# Side-chain swaps in a minibinder against a phosphate/phosphonate-binding protein

The target is the substrate-binding protein of an ABC-type phosphate/phosphonate transport system from Alphaproteobacteria, possibly just one domain of it.

Target sequence: MPHDIPSLDTPQPFAFLPMYDWPEVRSETDRLWSLLREALADLGLSAPSQLERGRELMDGWRDQTLLLGQTCGLPLVRHLLDSVCVIGSPDYGLPGCPPGHYCSVVVVREEDPAVSLGDLRGRRLAFNHPGSQSGEGALRHMLAPLAEGKPFFSSVMETGSHRAALKSVAAGDADAATLDAMSYRLAQAHEPAARSVRVLLATPPTPGLPMITSKANRERVPLLRQAVAAAVAAAPQDLRTALSLHGFAAFDADDYGVIAERDRHAAALGYPVLA

Starting minibinder sequence: MRMNWYEASIKINEALEELEERRGTVSTKEVSKIWEKLYEEYQLDHEPTVEELVERAKELFEEVKR

Co-folded model of the target and the binder:
């Protein structure tokens, strides 16, 4: 019965969507989960009534009871390929990105005279944390040819979140920040500090933050894709606007291979970390 | 400046969407290669206009479709 609905002996599944779950849109994230649960139920899959919050990210991503989650492309290709199956990405309708893709933006203070990536040499950078595709990997890829194996910035500051990185630039504690373009859209809507910064550049797009399930659910991937697409299509306009939901793109793990290639190439050029 | 890659990326994406409507879609890997090539060609010492970038993206798209 490997393709049956889970039996009574199956551990309780969990779900979490932590990547864009800002306090200001937490109720909308829960509404999206309700639509996802309805779509899963229509396909014969039971799902937890609520999203989990506060779960440590790597532990949650590796948990074999994970029914539906979202991760980052760099952790995926570095650490999760043996633990998860990729479903695809919501299409967030981000400027300059194909459907289902995203990028990083690099922001500076509004009045900063910088006009190019090279103008950031020797400046102070803020980013969320090491191992983030959008907060580290994407900009690292662009800088590796320029850095010539040496630090590019005068300092780098790990701020813990994309929102905090943007705030550090606005406050004058850093000169530039690199952050997820969808997080930047949320900041434009909900973070007053965003009024004090401007976008200097965007990184080349990649497939967006992958929605995933555990390897234990491999045979359910087609149904999970169907459920996500249906939930996004059913979302009313106010929910679509709040979460920037434009559609859904089905991807598999191979679609994220470009991130692994770029990660390895930057290291080969002598630029193994954002510095 | 003409080299605001964020503004250019919007125009590039619009042009590629129009081409996909006429010529059929390309795979995710092919999209990634188009963008990677654009950045490689215009990195460092070249500051193209948005129009130059859009035209180059269209050329790369056609190369992928062949």
């Amino acid at each position: 019965m490997p393709h049956d609905i889970p039996s009574l002996d199956t551990p309780q599944p969990f779900a979490f969507l932590p990547m864009y779950d800002w306090p200001e849109v937490r109720s909308e994230t829960d509404r999206l989960w309700s639509l996802l649960r309805e779509a899963l139920a229509d396909l014969g899959l039971s799902a937890p009534s609520q999203l989990e919050r506060g779960r440590e990210l790597m532990d949650g991503w590796r948990d074999q009871t994970l029914l539906l989650g979202q991760t980052c492309g760099l952790p995926l290709v570095r650490h999760l390929l043996d633990s998860v199956c990729v479903i695809g990405s919501p299409d967030y309708g981000l400027p300059g990105c194909p459907p289902g893709h995203y990028c990083s933006v690099v922001v500076v203070r509004e009045e900063d005279p910088a006009v190019s990536l090279g103008d950031l040499r020797g400046r102070r950078l803020a980013f969320n944390h090491p191992g983030s595709q959008s907060g580290e990997g994407a900009l690292r890829h662009m800088l590796a040819p320029l850095a010539e194996g040496k630090p590019f910035f005068s300092s780098v500051m790990e701020t813990g979140s994309h929102r905090a990185a943007l705030k550090s630039v606005a406050a004058g504690d850093a000169d530039a920040a690199t952050l997820d373009a969808m997080s930047y859209r949320l900041a434009q809507a909900h973070e007053p500090a965003a009024r004090s910064v401007r976008v200097l550049l965007a990184t080349p797009p990649t497939p967006g933050l992958p929605m995933i399930t555990s390897k234990a659910n491999r045979e359910r991937v087609p149904l999970l894709r169907q459920a996500v697409a249906a939930a996004v299509a059913a979302a009313p306009q106010d929910l679509r606007t709040a979460l920037s939901l434009h559609g859904f793109a089905a991807f598999d793990a191979d679609d994220y291979g470009v991130i692994a290639e770029r990660d390895r190439h930057a290291a080969a050029l002598g630029y193994p970390v954002l510095a | 400046m003409r080299m605001n890659w964020y503004e250019a990326s919007i125009k590039i994406n619009e042009a590629l969407e129009e081409l996909e409507e006429r010529r059929g879609t390309v795979s995710t890997k092919e999209v990634s290669k188009i963008w990677e090539k654009l950045y490689e060609e215009y990195q460092l010492d070249h500051e193209p206009t948005v129009e130059e970038l859009v035209e180059r993206a269209k050329e790369l798209f056609e190369e992928v479709k062949r």

Every structure and effect described here is a computed prediction, and none rests on a binding measurement.

## 1. Glutamate 36 to aspartate

Swapping glutamate 36 to aspartate, in the binder's second helix, was predicted to strengthen binding. The starting design could not be placed on the target with confidence, so there were no reliable earlier contacts to compare. In the new model, Asp36 formed a hydrogen bond with the target's His141 and a salt bridge with its Arg262.

Aspartate carries the same charge as glutamate on a shorter, less flexible side chain, which may have held the carboxylate at a better distance from these partners. This design became the baseline, the best so far and the one on which the next swap was made.

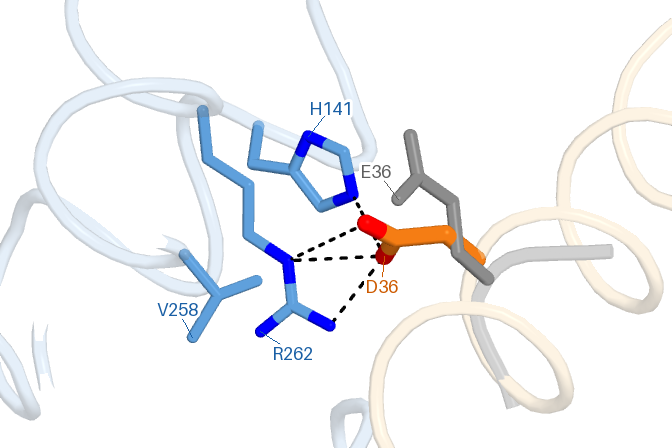
Glutamate 36 to aspartate, with the old side chain in gray, the new one in orange and the target's His141, Val258 and Arg262 in blue. The close-ups each come from a single predicted structure, whose polar contacts are dashed; only those that persist from model to model count as bonds in the text.

## 2. Tyrosine 39 to leucine

Changing tyrosine 39 to leucine, about a turn further along the second helix, was predicted to strengthen binding. Tyr39 had rested against the target's Met142 and Pro204 and made a hydrogen bond to the backbone of Ala202. Leu39 gave up that bond but kept the nonpolar contacts, and the binder's Trp35 now reached Pro204 too.

A compact hydrophobic side chain may have let the helix settle more closely, outweighing the lost hydrogen bond. Leu39 joined the baseline.

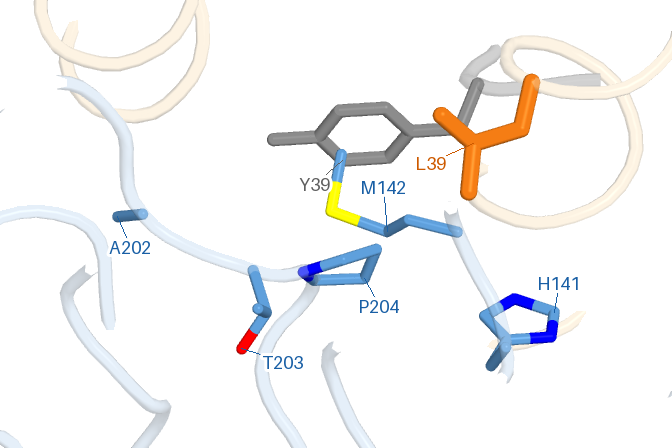
Tyrosine 39 to leucine, near the target's Met142, Ala202 and Pro204.

## 3. Methionine 3 to tyrosine and glutamate 17 to histidine

Swapping methionine 3 to tyrosine together with glutamate 17 to histidine was predicted to weaken binding. Position 3, in the binder's opening loop, only grazed the target's Val115 with either side chain. Glu17, in the first helix, had brushed the target loop of Cys97, Pro98 and Pro99, whereas His17 made no lasting contact. Elsewhere, the binder's Lys29 gained a salt bridge with the target's Glu261.

These small changes at the rim did not clearly explain the result, and the cost could not be assigned to either swap. Both were dropped.

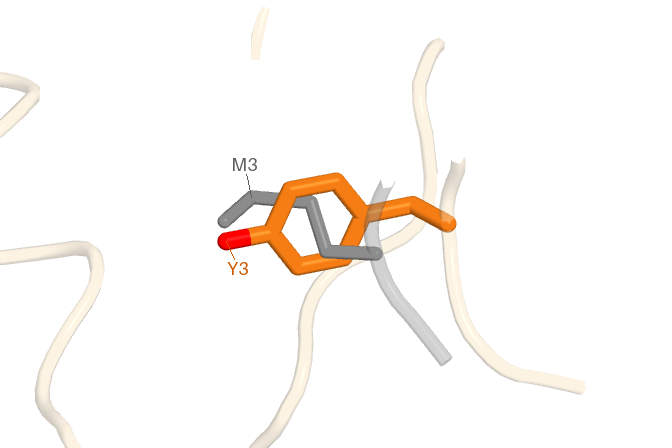
Methionine 3 to tyrosine, with no target residue near enough to be drawn.

## 4. Glutamate 17 to tryptophan

Glutamate 17 to tryptophan, made alone, was predicted to weaken binding. The large ring lay against the target's Pro98, but the binder's pose shifted. Trp5 gained contact with the target's Ser116, while Tyr6 and Ser9 formed hydrogen bonds to the backbone of Leu200 and Ala202, respectively. In exchange, the binder's Asn13 lost its packing against Cys97, Ser32 left Val258, and Trp35 left Pro205.

Aromatic rings often stack well on proline, but here the contact seems to have been bought by disturbing more useful ones. The baseline kept Glu17.

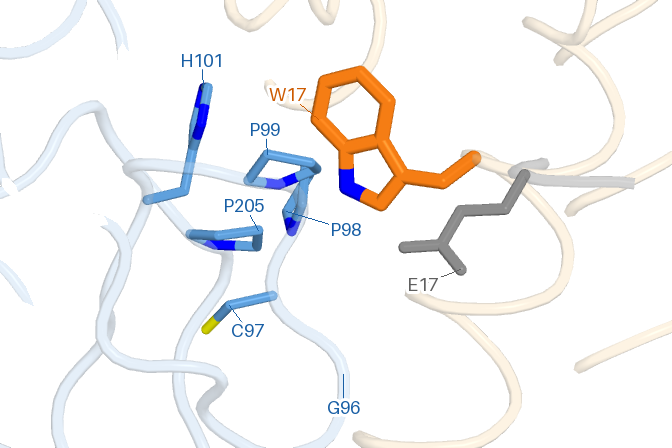
Glutamate 17 to tryptophan, beside the target's Cys97, Pro98 and Pro99.

## 5. Serine 32 to methionine

Replacing serine 32 with methionine was predicted to weaken binding greatly. Ser32, in the second helix, had sat against the target's Val258. With Met32, the binder no longer had a reliable modelled position on the target.

A small residue that already touches the target can mark a spot where the two backbones come close. The long methionine probably did not fit, although there was no trustworthy structure to confirm this. The swap was discarded.

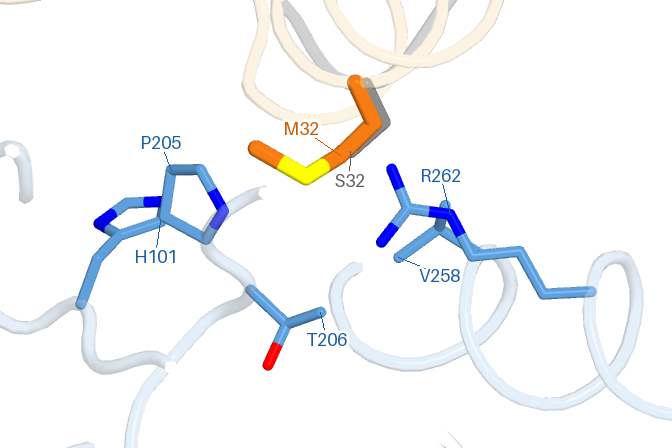
Serine 32 to methionine, with the target's His101, Pro205, Val258 and Arg262.

## 6. Histidine 46 to lysine

With histidine 46 changed to lysine, in the loop after the second helix, binding was predicted to strengthen. Neither side chain made sustained contact with the target, so the contacts offered no explanation. An effect on the loop's shape or the binder's overall charge was possible. Lys46 was carried forward.

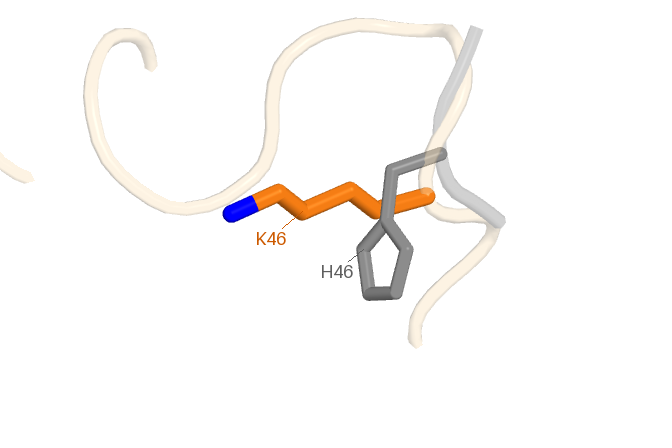
Histidine 46 to lysine, with no target residue within drawing distance.

## 7. Leucine 44 to threonine

Swapping leucine 44 to threonine, in the same loop, was predicted to leave binding about the same. Leu44 had leaned on the target's Leu117 and Leu146, and the smaller, more polar Thr44 lost steady contact with both.

That this cost so little suggested that the hydrophobic contact at this edge contributed little. With nothing gained, Leu44 stayed.

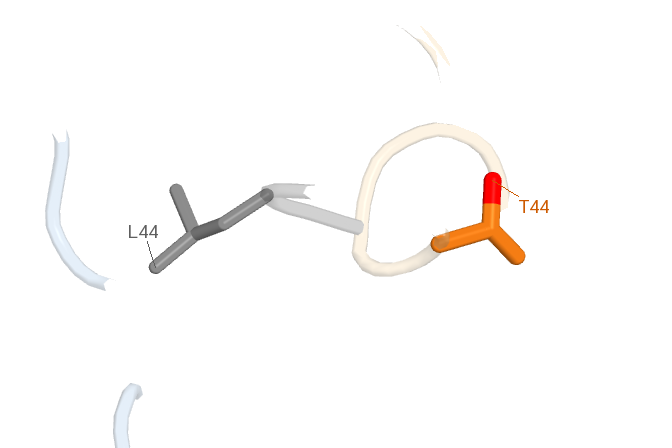
Leucine 44 to threonine, with the old binder overlaid on the new pose and no target residue close enough to show.

## 8. Asparagine 13 to methionine

Asparagine 13 to methionine, in the first helix, was predicted to weaken binding. Asn13 had nestled against the target's Gly96, Cys97 and Pro98 and formed a hydrogen bond with the backbone of Cys97. Met13 still touched Gly96 and Pro98 but lost Cys97 altogether.

An exposed loop offers backbone groups that need polar partners. The asparagine amide could serve as one and methionine could not, which probably accounted for the loss. Asn13 was retained.

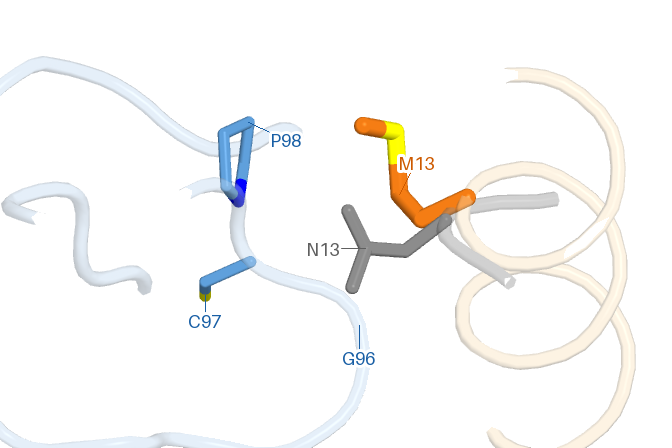
Asparagine 13 to methionine, against the target's Gly96, Cys97 and Pro98.

## 9. Leucine 44 to phenylalanine

Enlarging leucine 44 to phenylalanine was predicted to weaken binding. Phe44 touched the same target residues as Leu44, namely Leu117 and Leu146, so the contacts alone did not reveal why.

Taken with the threonine result, this suggested a position that tolerated a smaller side chain more readily than a bulky, rigid ring. The baseline was unchanged.

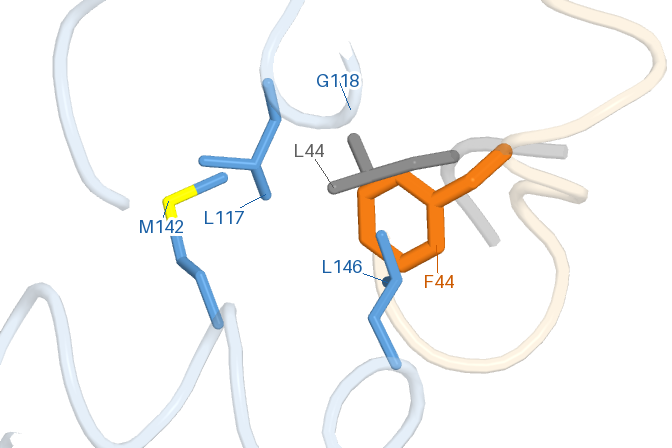
Leucine 44 to phenylalanine, near the target's Leu117, Met142 and Leu146.

## 10. Tyrosine 6 to tryptophan and serine 32 to glutamate

Combining tyrosine 6 to tryptophan with serine 32 to glutamate was predicted to weaken binding sharply. Tyr6, in the first helix, had lain along the target strand carrying Val199, Leu201 and Ala202. Trp6 kept Val199 and Ala202, lost Leu201, and reached Pro95 and Val105. Glu32 touched the target's Val258 as serine had, and the binder's Asn13 lost its hydrogen bond to the Cys97 backbone.

The earlier methionine result made a long side chain at position 32 a reasonable suspect, especially a charged one against valine. However, the larger ring at position 6 could also have displaced the first helix, and this design could not separate the two. Neither swap was kept.

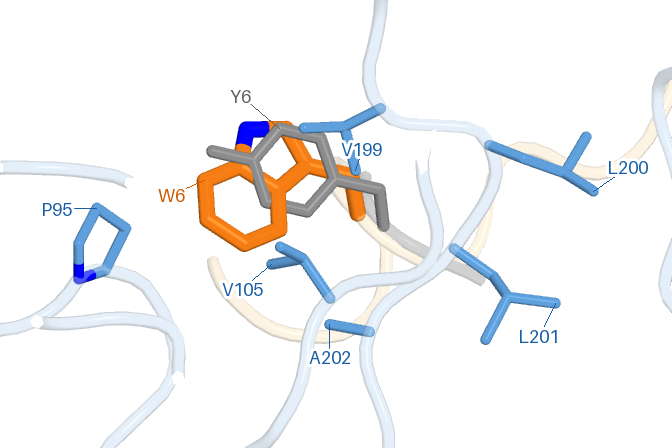
Tyrosine 6 to tryptophan, among the target's Pro95, Val105, Val199, Leu201 and Ala202.

## 11. Leucine 39 to alanine

Trimming leucine 39 to alanine was predicted to weaken binding by a wide margin. In the baseline, Leu39 pressed against the target's Met142. Ala39 fell short of it and only skimmed Pro204.

The advantage of leucine over tyrosine was therefore not simply a matter of being smaller. The site appeared to need enough hydrophobic bulk to cover Met142, and leucine supplied it best of the three. Leu39 remained.

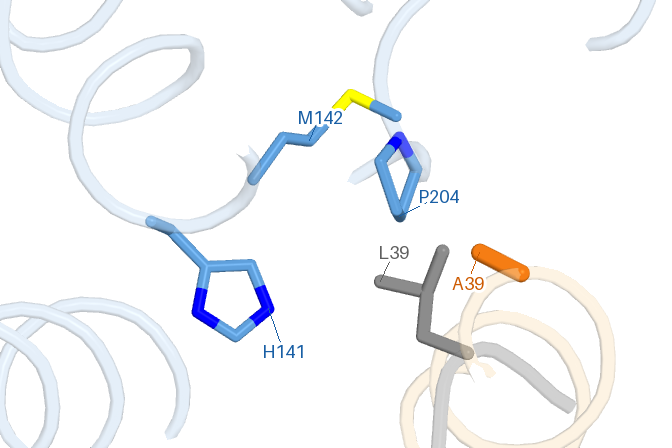
Leucine 39 to alanine, facing the target's His141, Met142 and Pro204.

## 12. Isoleucine 10 to leucine

Exchanging isoleucine 10 for leucine, in the first helix, was predicted to weaken binding. Both side chains lay against the target's Pro95, so no lost contact explained the difference.

These residues are the same size but branch at different carbons, and isoleucine's shape may have fitted the proline ring or the binder's own core more snugly. The baseline kept Ile10.

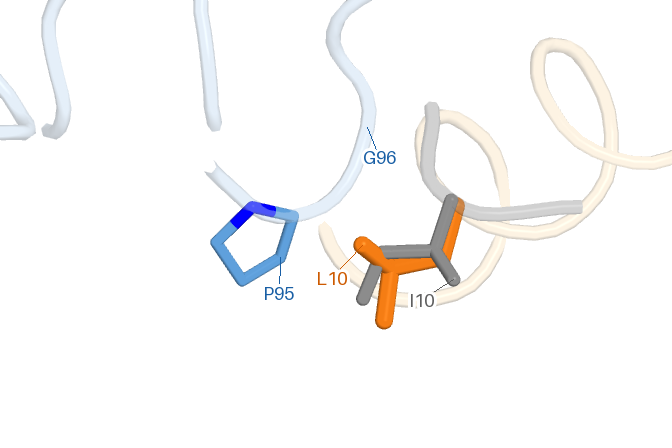
Isoleucine 10 to leucine, next to the target's Pro95 and Gly96.

## 13. Valine 31 to isoleucine and serine 32 to alanine

Valine 31 to isoleucine, paired with serine 32 to alanine in the second helix, was predicted to strengthen binding. Val31 had only just reached the target's Pro98, whereas the longer Ile31 packed against it. Ala32 kept serine's contact with the target's Val258. A turn earlier, the binder's Thr28 gained contact with the target's Phe251 and a hydrogen bond to Asp255.

Isoleucine's extra carbon may have closed a gap, while alanine stayed small, suited a nonpolar neighbor and is generally favorable in helices. Neither swap was tested alone, so the credit belonged to the pair. Both entered the baseline.

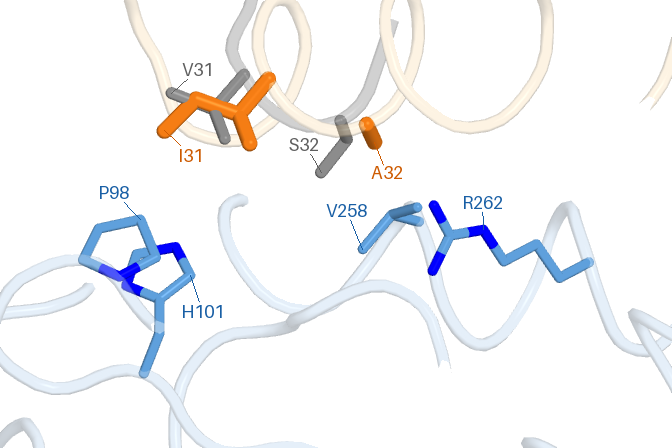
Valine 31 to isoleucine and serine 32 to alanine, with the target's Pro98, His101, Val258 and Arg262.

## 14. Valine 26 to leucine

Swapping valine 26 to leucine, in the loop between the first two helices, was predicted to strengthen binding. Neither residue held a contact with the target. The binder's distant Leu44 picked up the target's Leu146, a contact also seen in earlier models and one that had seemed to matter little.

The contacts thus left the gain largely unexplained, though leucine may have improved the binder's internal packing. Leu26 was kept.

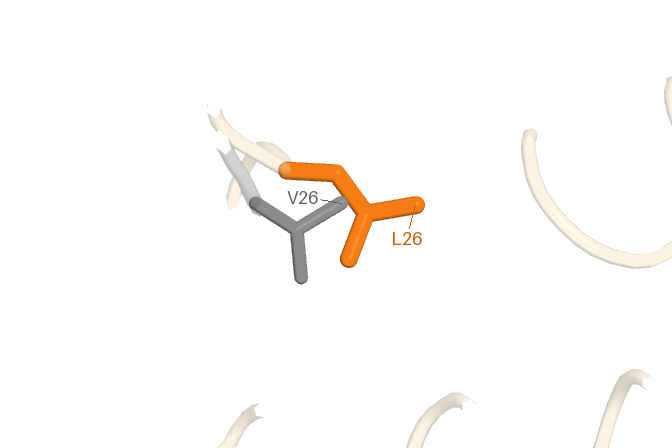
Valine 26 to leucine, with no target residue nearby to draw.

## 15. Aspartate 36 to asparagine

Changing aspartate 36 to asparagine was predicted to weaken binding severely. Asp36 had paired a hydrogen bond to the target's His141 with a salt bridge to Arg262. Asn36 lost the bond to His141 and held Arg262 only through a hydrogen bond.

Because the two side chains are nearly the same size, the result pointed to the negative charge. Glutamate had also done worse than aspartate, so the site seemed to call for both charge and short reach. Asp36 stayed in the baseline.

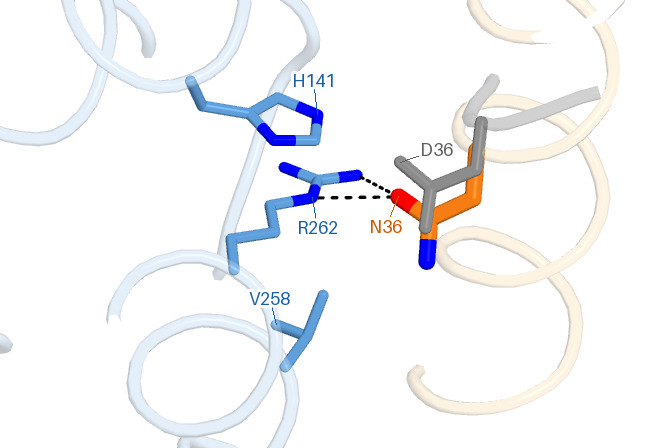
Aspartate 36 to asparagine, near the target's His141, Val258 and Arg262.

## 16. Tyrosine 6 to methionine

For tyrosine 6 to methionine, binding was predicted to be essentially unchanged. Met6 preserved tyrosine's contacts with the target's Val199 and Ala202 and added Pro95, while the binder's Leu44 gained contact with the target's Met142.

An aromatic ring did not appear essential here, since a flexible nonpolar chain covered the same surface. The added contacts brought no clear benefit, and the baseline kept Tyr6.

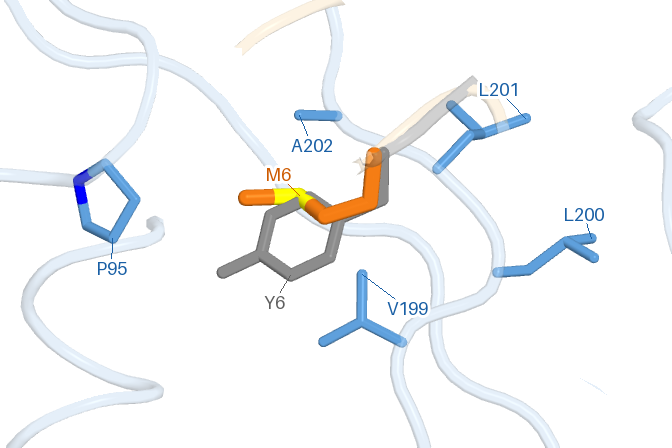
Tyrosine 6 to methionine, beside the target's Pro95, Val199 and Ala202.

## The resulting minibinder

The best design overall was design 14, which carried Leu26, Ile31, Ala32, Asp36, Leu39 and Lys46. It was predicted to bind far more strongly than the starting design, and its interface was modelled with confidence.

Final minibinder sequence: MRMNWYEASIKINEALEELEERRGTLSTKEIAKIWDKLLEEYQLDKEPTVEELVERAKELFEEVKR

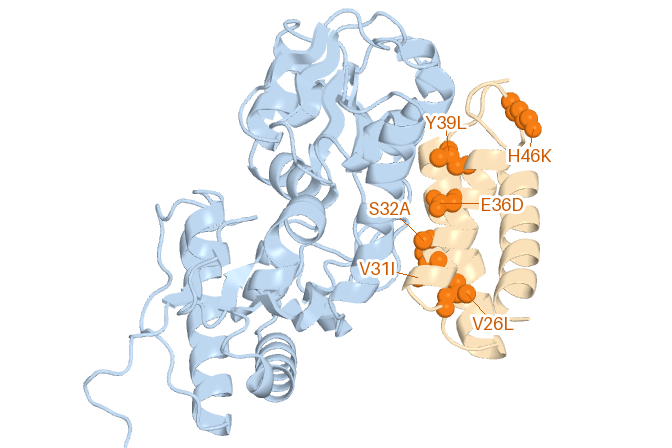
The whole final complex, with the target in pale blue, the binder in pale orange and the side chains that differ from the start as orange spheres.

## What the predictions favored against this target

The clearest preferences lay along the binder's second helix. The predictions favored a short, negatively charged side chain at position 36, facing the target's His141 and Arg262, and a medium-sized hydrophobic one at position 39, covering Met142. They also favored a small residue at position 32 against Val258, with alanine there succeeding alongside Ile31 on Pro98. Two binder residues that were never varied completed this face: Trp35 on the target's Pro204 and Pro205, and Thr28 on Pro207, Phe251 and Asp255.

In the first helix, the predictions favored Asn13, whose amide bonded to the target's Cys97 backbone, and isoleucine over leucine at position 10, against Pro95. Position 6 accepted tyrosine or methionine over Val199 and Ala202. The binder's Trp5 on the target's Leu201, and its Arg2 touching Val115 and forming a salt bridge with Asp119, were present but untested. Away from the interface, Leu26 and Lys46 were favored for reasons the contacts did not reveal.

The predictions argued against long side chains at position 32, removing the charge at 36, shrinking 39 to alanine, losing the polar group at 13, and placing large rings at 17 or 44. Across these designs, matching a side chain's size and chemistry to its site counted for more than simply adding contacts.